# Mutational analysis of a minibinder against an ABM domain-containing protein

The binder covers a mixed surface on its target, an ABM domain-containing protein from Dacrymycetaceae. Helical segments supply much of this surface, with a strand and several loops alongside, and nonpolar side chains lie among charged ones. Every structure and outcome reported here is a model's prediction, plausible but untested by experiment.

Target sequence: MASNPSEIKGTSIHLIAQMTAKPGQAEAILKHLKNVQVNAHSDNEPGCNRYDVVRYEDHFAVIENYSTQGDVDIHMASEQFKAFAAEVESLTVPGTFILKFFGET

The starting design is a helical minibinder of 81 residues: NELARLVASMNPAELDYFNFLIFLMRRMARAIRRNRRRLRRSGGGDRRARRAIASAVRAYRSYYRMLRRLLRRVARRIRQQ

In silico complex, binder last:
Amino acid sequence: MASNPSEIKGTSIHLIAQMTAKPGQAEAILKHLKNVQVNAHSDNEPGCNRYDVVRYEDHFAVIENYSTQGDVDIHMASEQFKAFAAEVESLTVPGTFILKFFGET
Amino acid sequence: NELARLVASMNPAELDYFNFLIFLMRRMARAIRRNRRRLRRSGGGDRRARRAIASAVRAYRSYYRMLRRLLRRVARRIRQQ
Repeated sequence: MASNPSEIKGTSIHLIAQMTAKPGQAEAILKHLKNVQVNAHSDNEPGCNRYDVVRYEDHFAVIENYSTQGDVDIHMASEQFKAFAAEVESLTVPGTFILKFFGET
Repeated sequence: NELARLVASMNPAELDYFNFLIFLMRRMARAIRRNRRRLRRSGGGDRRARRAIASAVRAYRSYYRMLRRLLRRVARRIRQQ
């Protein structure tokens, strides 16, 4: 993991997630990320202020914002995120899954 | 110790996934502790709010157990290499 999320206090939390799909797995990753996005944009996650899925070829990024650390916990415990987390090792090129946390400046 | 030997035997990809699972488990454990404190402090407050907090704790615990199973599976694979 790239940053220490516990150090982000008194501000909304920005996340940048990145990953590269294994050959032939890009659509499976996209399906997972879209499922997570649908739930993140819904009333299930009122504290998710942004969840943008972006892509270039087999390379994906997700640009996220949450009001509090508790809202990040709700997101990461969602059924859609759990389903993705269970498959991330099999779908992504080893070493390419990066998750970084940032505070507001 | 045994954990240190296991980590030392991992290739970078195995270590990345192992650390990701550990990260998620730590977040869920913290969420469980935080919400149990909220439940204790609320006493006999709003019953709907209290039920929602208790339900969240159960969900976080269930997820924590799943993550632990995944982590154990990764560890077994590495030991068998």

The binder engages the target through its second and third helices. On helix 2, A13 rests against target P94, Y17 against E89, F20 against A85 and F97, and L24 against F81, while F23 sits among target M1, P5, M76 and F101. Further along, binder R27, M28, A31 and R34 gather around target D73. On helix 3, Y60 and Y63 meet the region around target A77, and binder R77 forms a salt bridge with target E89.

Each round applies mutations to the current lead, the best design so far, which is initially the starting design. Mutations always refer to the binder.

## Round 1: Y17F, A31G, Y63D

Together, Y17F, A31G and Y63D are predicted to weaken binding greatly. The variant has no reliable placement on the target, so only the old contacts offer clues. Binder Y63 lies against target M76, A77 and K82 and hydrogen bonds to the M76 backbone, a role that a short, charged aspartate probably cannot fill. The hydroxyl lost near target E89 and the methyl lost beside D73 may also count.

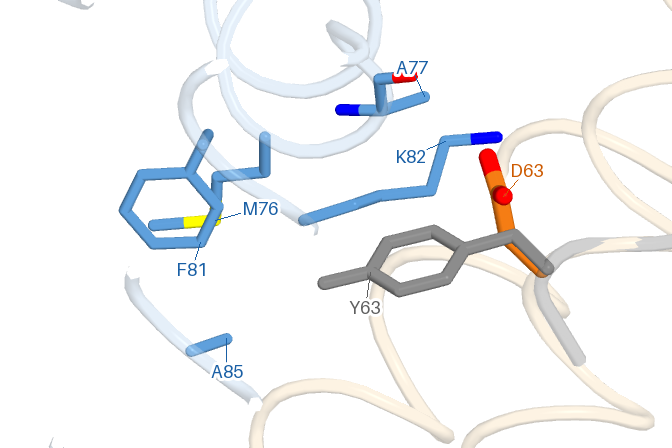
Y63D laid onto the earlier pose, with the old side chain in gray, the new one in orange, and target M76, A77, F81, K82 and A85 in blue. The close-ups each come from a single predicted structure, whose polar contacts are dashed; only those that persist from model to model count as bonds in the text.

## Round 2: L24R, Y63N

The variant carrying L24R and Y63N ranks far worse than the current lead, and its binding mode is uncertain. Arginine puts a charge where leucine meets target F81, while asparagine removes the ring beside target M76 and K82. Both plausibly cost nonpolar packing.

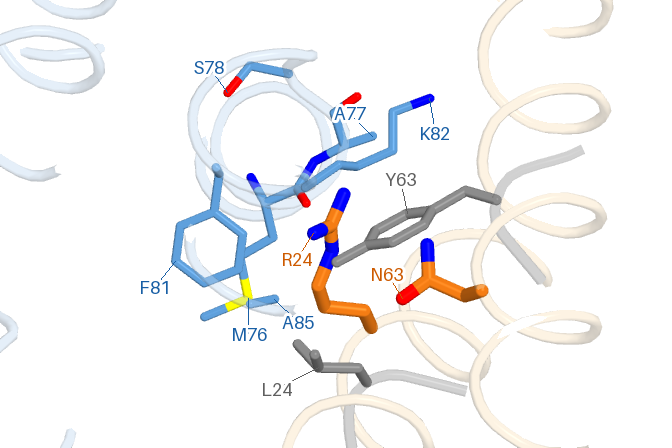
L24R and Y63N laid onto the earlier pose, near target M76, A77, F81 and K82.

## Round 3: F20W, R27Q, R34Q

With F20W, R27Q and R34Q, the modelled interface deteriorates sharply. No dependable complex emerges. In the current lead both arginines form salt bridges with target D73, which neutral glutamines cannot reproduce. Tryptophan may also be too bulky for the space that binder F20 occupies against target A85 and F97.

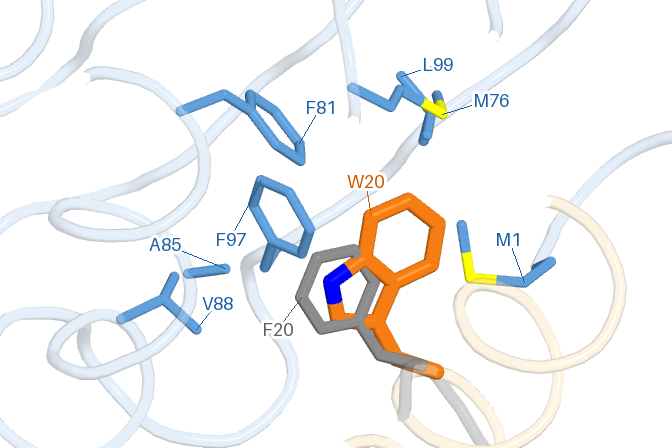
F20W overlaid on the earlier pose, among target F81, A85, V88 and F97.

## Round 4: L24F, A31R, Y60N

L24F, A31R and Y60N give a much poorer predicted binder, whose position on the target is unresolved. The side chains facing target F81 and D73 both grow, and the ring resting on A77 disappears. An arginine near target D73 might seem attractive, but any benefit from its charge fails to rescue this combination.

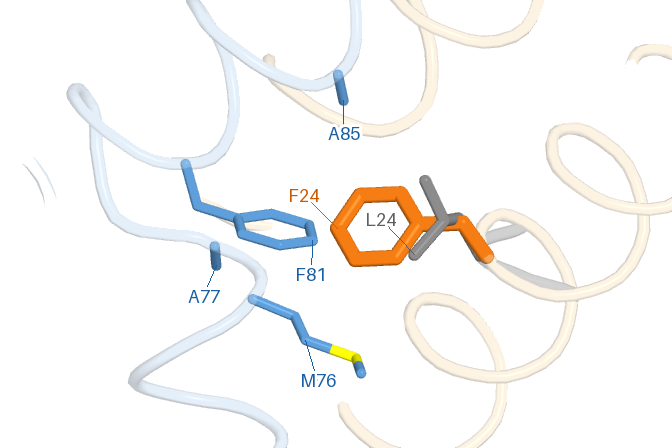
L24F laid onto the earlier pose, beside target M76, A77, F81 and A85.

## Round 5: F23E, Y60Q, L70R

Introducing F23E, Y60Q and L70R is predicted to diminish binding severely. The model cannot place this variant with confidence. Glutamate would bring a charge into the nonpolar group of target M1, P5, M76 and F101, which is usually costly. Glutamine replaces the ring on target A77, whereas binder L70 only grazes target A86 and has little contact to lose.

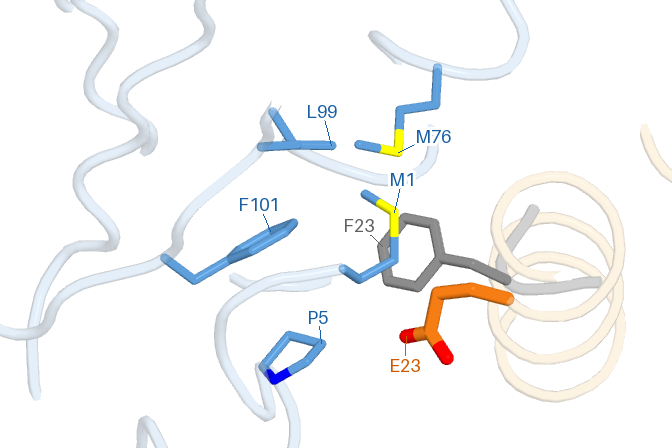
F23E superposed on the earlier pose, with target M1, P5, M76, L99 and F101.

## Round 6: F23L, A31V, Y63K

The combination of F23L, A31V and Y63K ranks far worse, with no trustworthy bound arrangement. Both aromatic residues that touch target M76 are replaced, and neither leucine nor lysine offers the same flat packing face. Valine, beside target D73, is also less favorable in a helix than alanine.

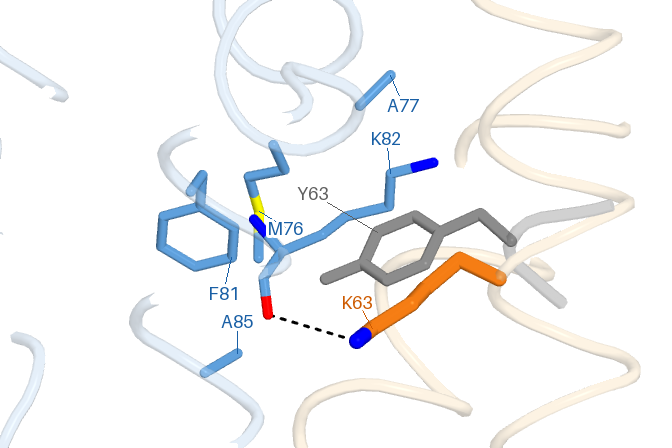
Y63K with target M76, A77, F81, K82 and A85.

## Round 7: F20Y, Y63W, L70N

F20Y, Y63W and L70N are predicted to weaken binding. The new contacts cannot be read reliably. Binder positions 20 and 63 stay aromatic, but the first gains a hydroxyl near nonpolar target A85 and F97, and the second loses the hydroxyl available to the target M76 backbone. The effect of asparagine at the interface edge cannot be separated from these.

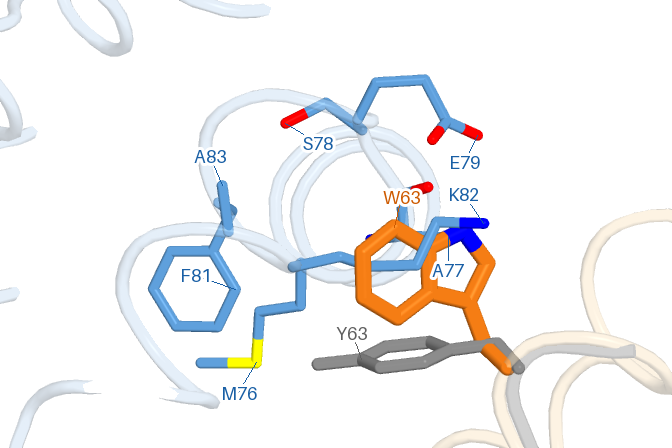
Y63W laid onto the earlier pose, near target M76, A77, F81 and K82.

## Round 8: F23I, A31E

The pair F23I and A31E yields a poorer predicted binder, with no settled orientation. Isoleucine may fill the space between target P5, M76 and F101 less well than phenylalanine does. Glutamate would lie next to target D73, where like charges could repel.

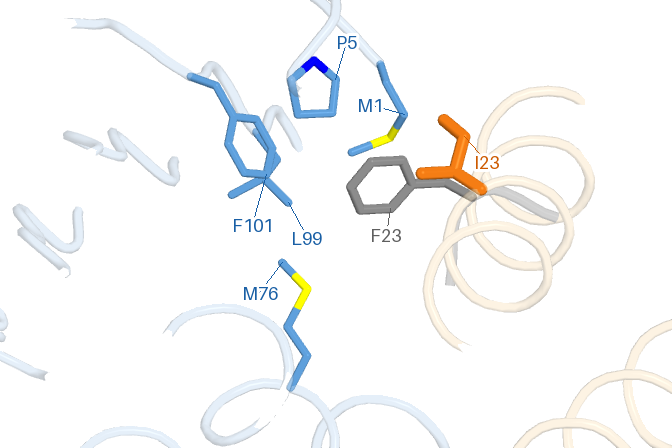
F23I overlaid on the earlier pose, among target M1, P5, M76, L99 and F101.

## Round 9: A13Y, L24M, Y60Q

After A13Y, L24M and Y60Q, the modelled interface deteriorates greatly, and the bound geometry is in doubt. A large ring replaces the methyl against target P94, a more flexible chain faces F81, and an amide replaces the ring on A77. Crowding at the target loop and looser packing elsewhere are both possible causes.

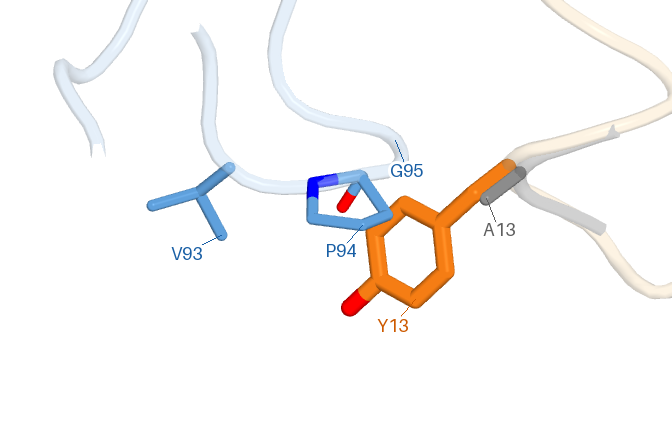
A13Y laid onto the earlier pose, beside target V93, P94 and G95.

## Round 10: A13M, Y17F, Y63N

A design with A13M, Y17F and Y63N ranks far worse and cannot be positioned reliably. Y63N recurs from round 2 with different partners, which suggests that the tyrosine's contacts around target M76 matter. It is still not isolated, since the side chains facing target P94 and E89 change too.

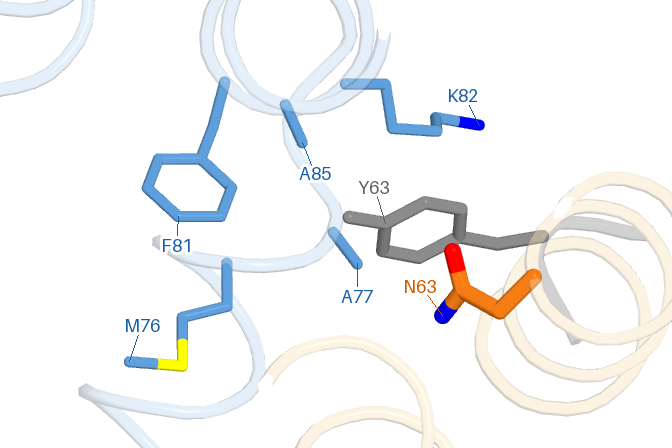
Y63N superposed on the earlier pose, with target M76, A77, F81, K82 and A85.

## Round 11: A13S, F23L, Y60H

Binding is predicted to diminish with A13S, F23L and Y60H. The complex is too uncertain to show why. Serine adds a hydroxyl near target P94, leucine offers less surface to M76 and F101, and histidine presents a smaller, more polar ring to A77.

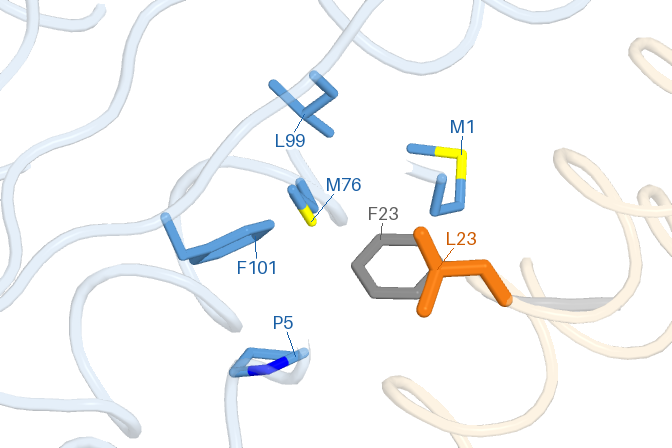
F23L laid onto the earlier pose, near target M1, P5, M76, L99 and F101.

## Round 12: L24I, Y60Q

L24I with Y60Q makes a much poorer predicted binder, again without a credible placement. Isoleucine moves the branch point of the side chain facing target F81, and glutamine removes the ring on A77. Every variant with an amide at binder position 60 has fared badly, though always alongside other mutations. The starting design remains the current lead.

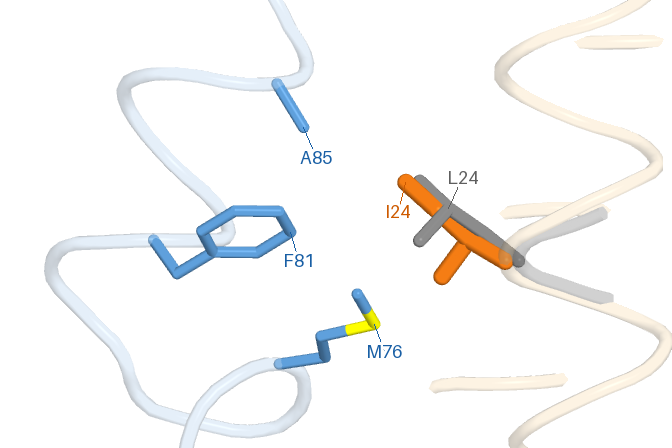
L24I beside target M76, F81 and A85.

## Round 13: R27Y, Y60F, M66F

Together, R27Y, Y60F and M66F are predicted to strengthen binding, and all are carried forward. Binder Y27 gives up the arginine's salt bridge but hydrogen bonds to target Q69 and to both the side chain and backbone of D73, while packing against P5, D73 and M76. A ring with a polar tip appears to suit this boundary between nonpolar and polar surface.

Binder F60 touches target D73 as well as A77, and F66 reaches target K82, where methionine had no lasting contact. Elsewhere, binder F23 exchanges target M76 for L99, binder D16 meets target P94, and binder Y17 hydrogen bonds to the target A86 backbone. The gain cannot be assigned to any one mutation.

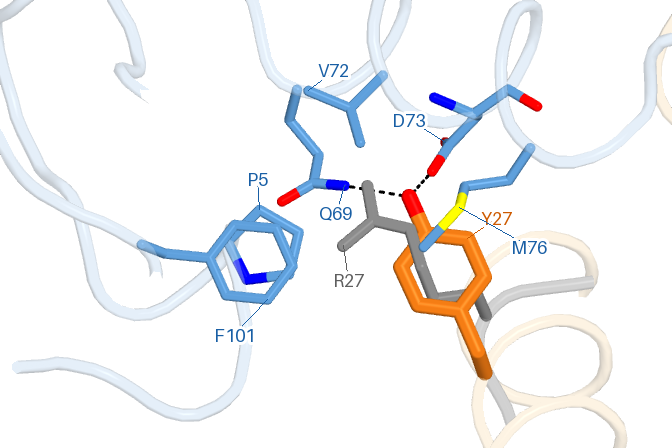
R27Y among target P5, Q69, V72, D73, M76 and F101.

## Round 14: F23W, F60L

With F23W and F60L, the modelled interface improves, and this variant becomes the current lead. Where binder F23 rests on target L99, tryptophan spans A2, M76, L99 and F101, suggesting that a larger ring fills this nonpolar patch more fully. Binder L60 keeps contact with target A77 but loses D73. Binder N35 also gains a hydrogen bond to target D73, and binder Y63 now meets target F81.

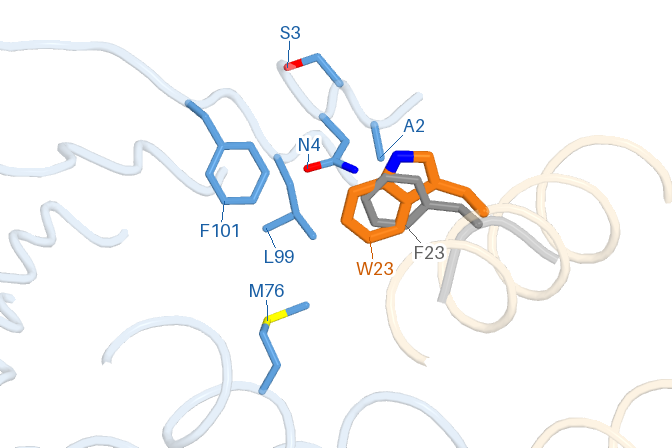
F23W with target A2, M76, L99 and F101.

## Round 15: A13S, L60F, L67Y

The variant carrying A13S, L60F and L67Y ranks far better and takes over as the current lead. Serine trades alanine's packing against target P94 for a hydrogen bond to target K22, while binder P12 takes up the P94 contact and Y27 adds target V72. Neither F60 nor Y67 of the binder touches the target consistently.

Other changes look unfavorable: binder L24 leaves target F81, A31 and N35 lose their hold on target D73, and binder E14 approaches the like charge of target E89. The contacts therefore explain the size of the gain poorly. A13S also appears in the unsuccessful round 11, so any benefit from it can evidently be outweighed or depend on context.

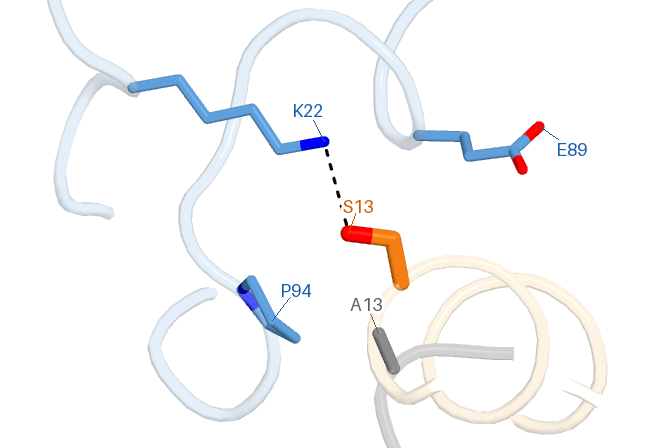
A13S near target K22, E89 and P94.

## Round 16: M28G, A59Y, R73M

M28G, A59Y and R73M are predicted to weaken binding greatly, so the current lead stands. Glycine removes the methionine's packing against target M76 and A77 and may destabilize helix 2. R73M abolishes a salt bridge with target E89, and the bond from binder S13 to target K22 also disappears. Binder Y59 keeps its position's contact with target A77 and adds a hydrogen bond to that backbone, apparently too little to compensate.

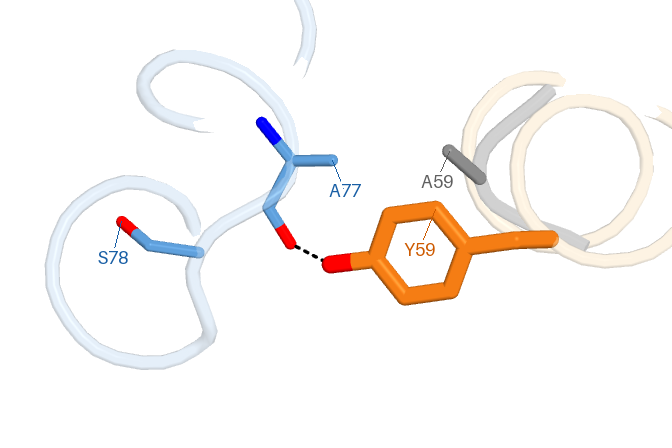
A59Y beside target A77 and S78, with the old binder laid onto the new pose.

## Round 17: P12V, W23I, A31L

P12V, W23I and A31L produce a poorer predicted binder and are not retained. Isoleucine keeps none of the tryptophan's contacts with target A2, L99 and F101, a likely contributor to the decline. Valine leaves target P94 and merely brushes G95, while binder S13 switches its hydrogen bond from target K22 to E89. New packing of binder L31 against target D73 and I74 does not seem to offset these losses.

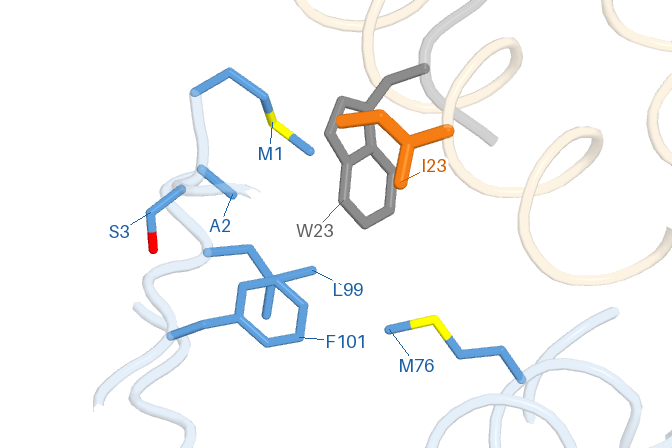
W23I with target A2, M76, L99 and F101.

## Round 18: F20Y, A31G, R48K

With F20Y, A31G and R48K, the modelled interface deteriorates sharply, leaving the current lead unchanged. The binder shifts on the target. Binder Y20 retains target A85 and F97 but loses V88, perhaps because its hydroxyl suits this nonpolar site poorly. Glycine gives up a marginal contact with target D73 and may loosen the helix, while binder position 48 has no stable contact before or after.

In the shifted complex, binder S13, D16 and W23 lose contacts with target K22, P94 and L99, respectively. Binder L24 regains target F81, and N35 and F60 regain target D73, without rescuing the design.

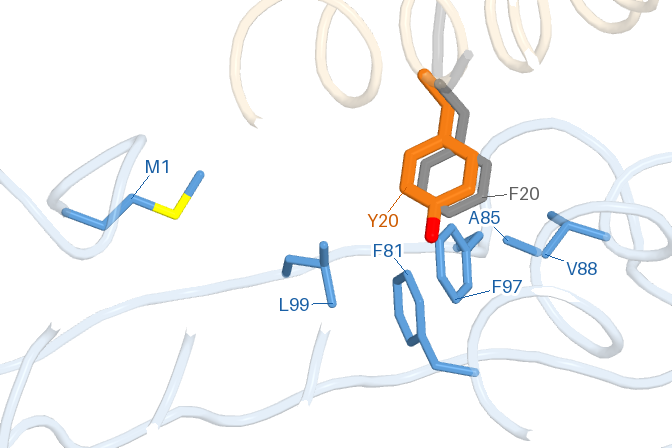
F20Y among target F81, A85, V88, F97 and L99.

## The final design and what the target favors

The best design overall comes from round 15 and ranks far better than the start. It carries A13S, F23W, R27Y, Y60F, M66F and L67Y.

Final sequence: NELARLVASMNPSELDYFNFLIWLMRYMARAIRRNRRRLRRSGGGDRRARRAIASAVRAFRSYYRFYRRLLRRVARRIRQQ

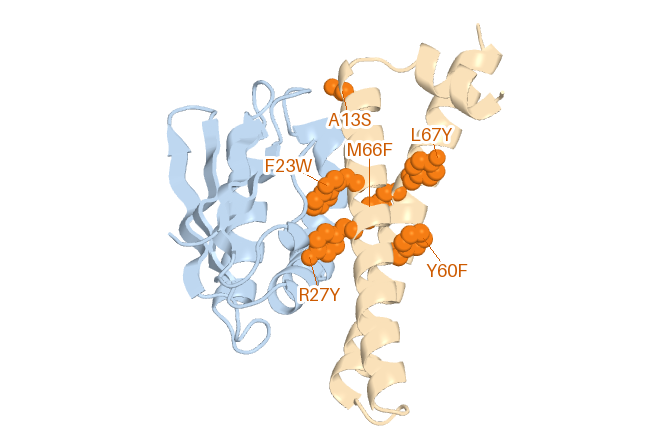
The whole final complex, with the target in pale blue, the binder in pale orange, and side chains that differ from the start as orange spheres.

The final interface is modelled with confidence, although no mutation is tested alone and each positional preference remains an inference. The predictions favor an aromatic face on binder helix 2. Tyrosine at position 17 hydrogen bonds to the backbone of target A85 and A86, phenylalanine at 20 covers target A85, V88 and F97, and tryptophan at 23 spans target A2, L99 and F101. Tyrosine at 27 combines packing with hydrogen bonds to target Q69 and D73. Binder M28, with Y63 and F66 on helix 3, extends this packing over target M76, A77, K82, A85 and A86.

Around this core, the predictions favor complementary polar groups: a small hydrogen-bonding residue at binder position 13 for target K22, and arginines at binder positions 34 and 73 for target D73 and E89, respectively. They disfavor combinations that remove the ring at binder position 23, add a hydroxyl or bulk at 20, replace L24 or Y63, place an amide at 60, introduce glycine into helix 2, or strip the positive partners from the target's acidic residues.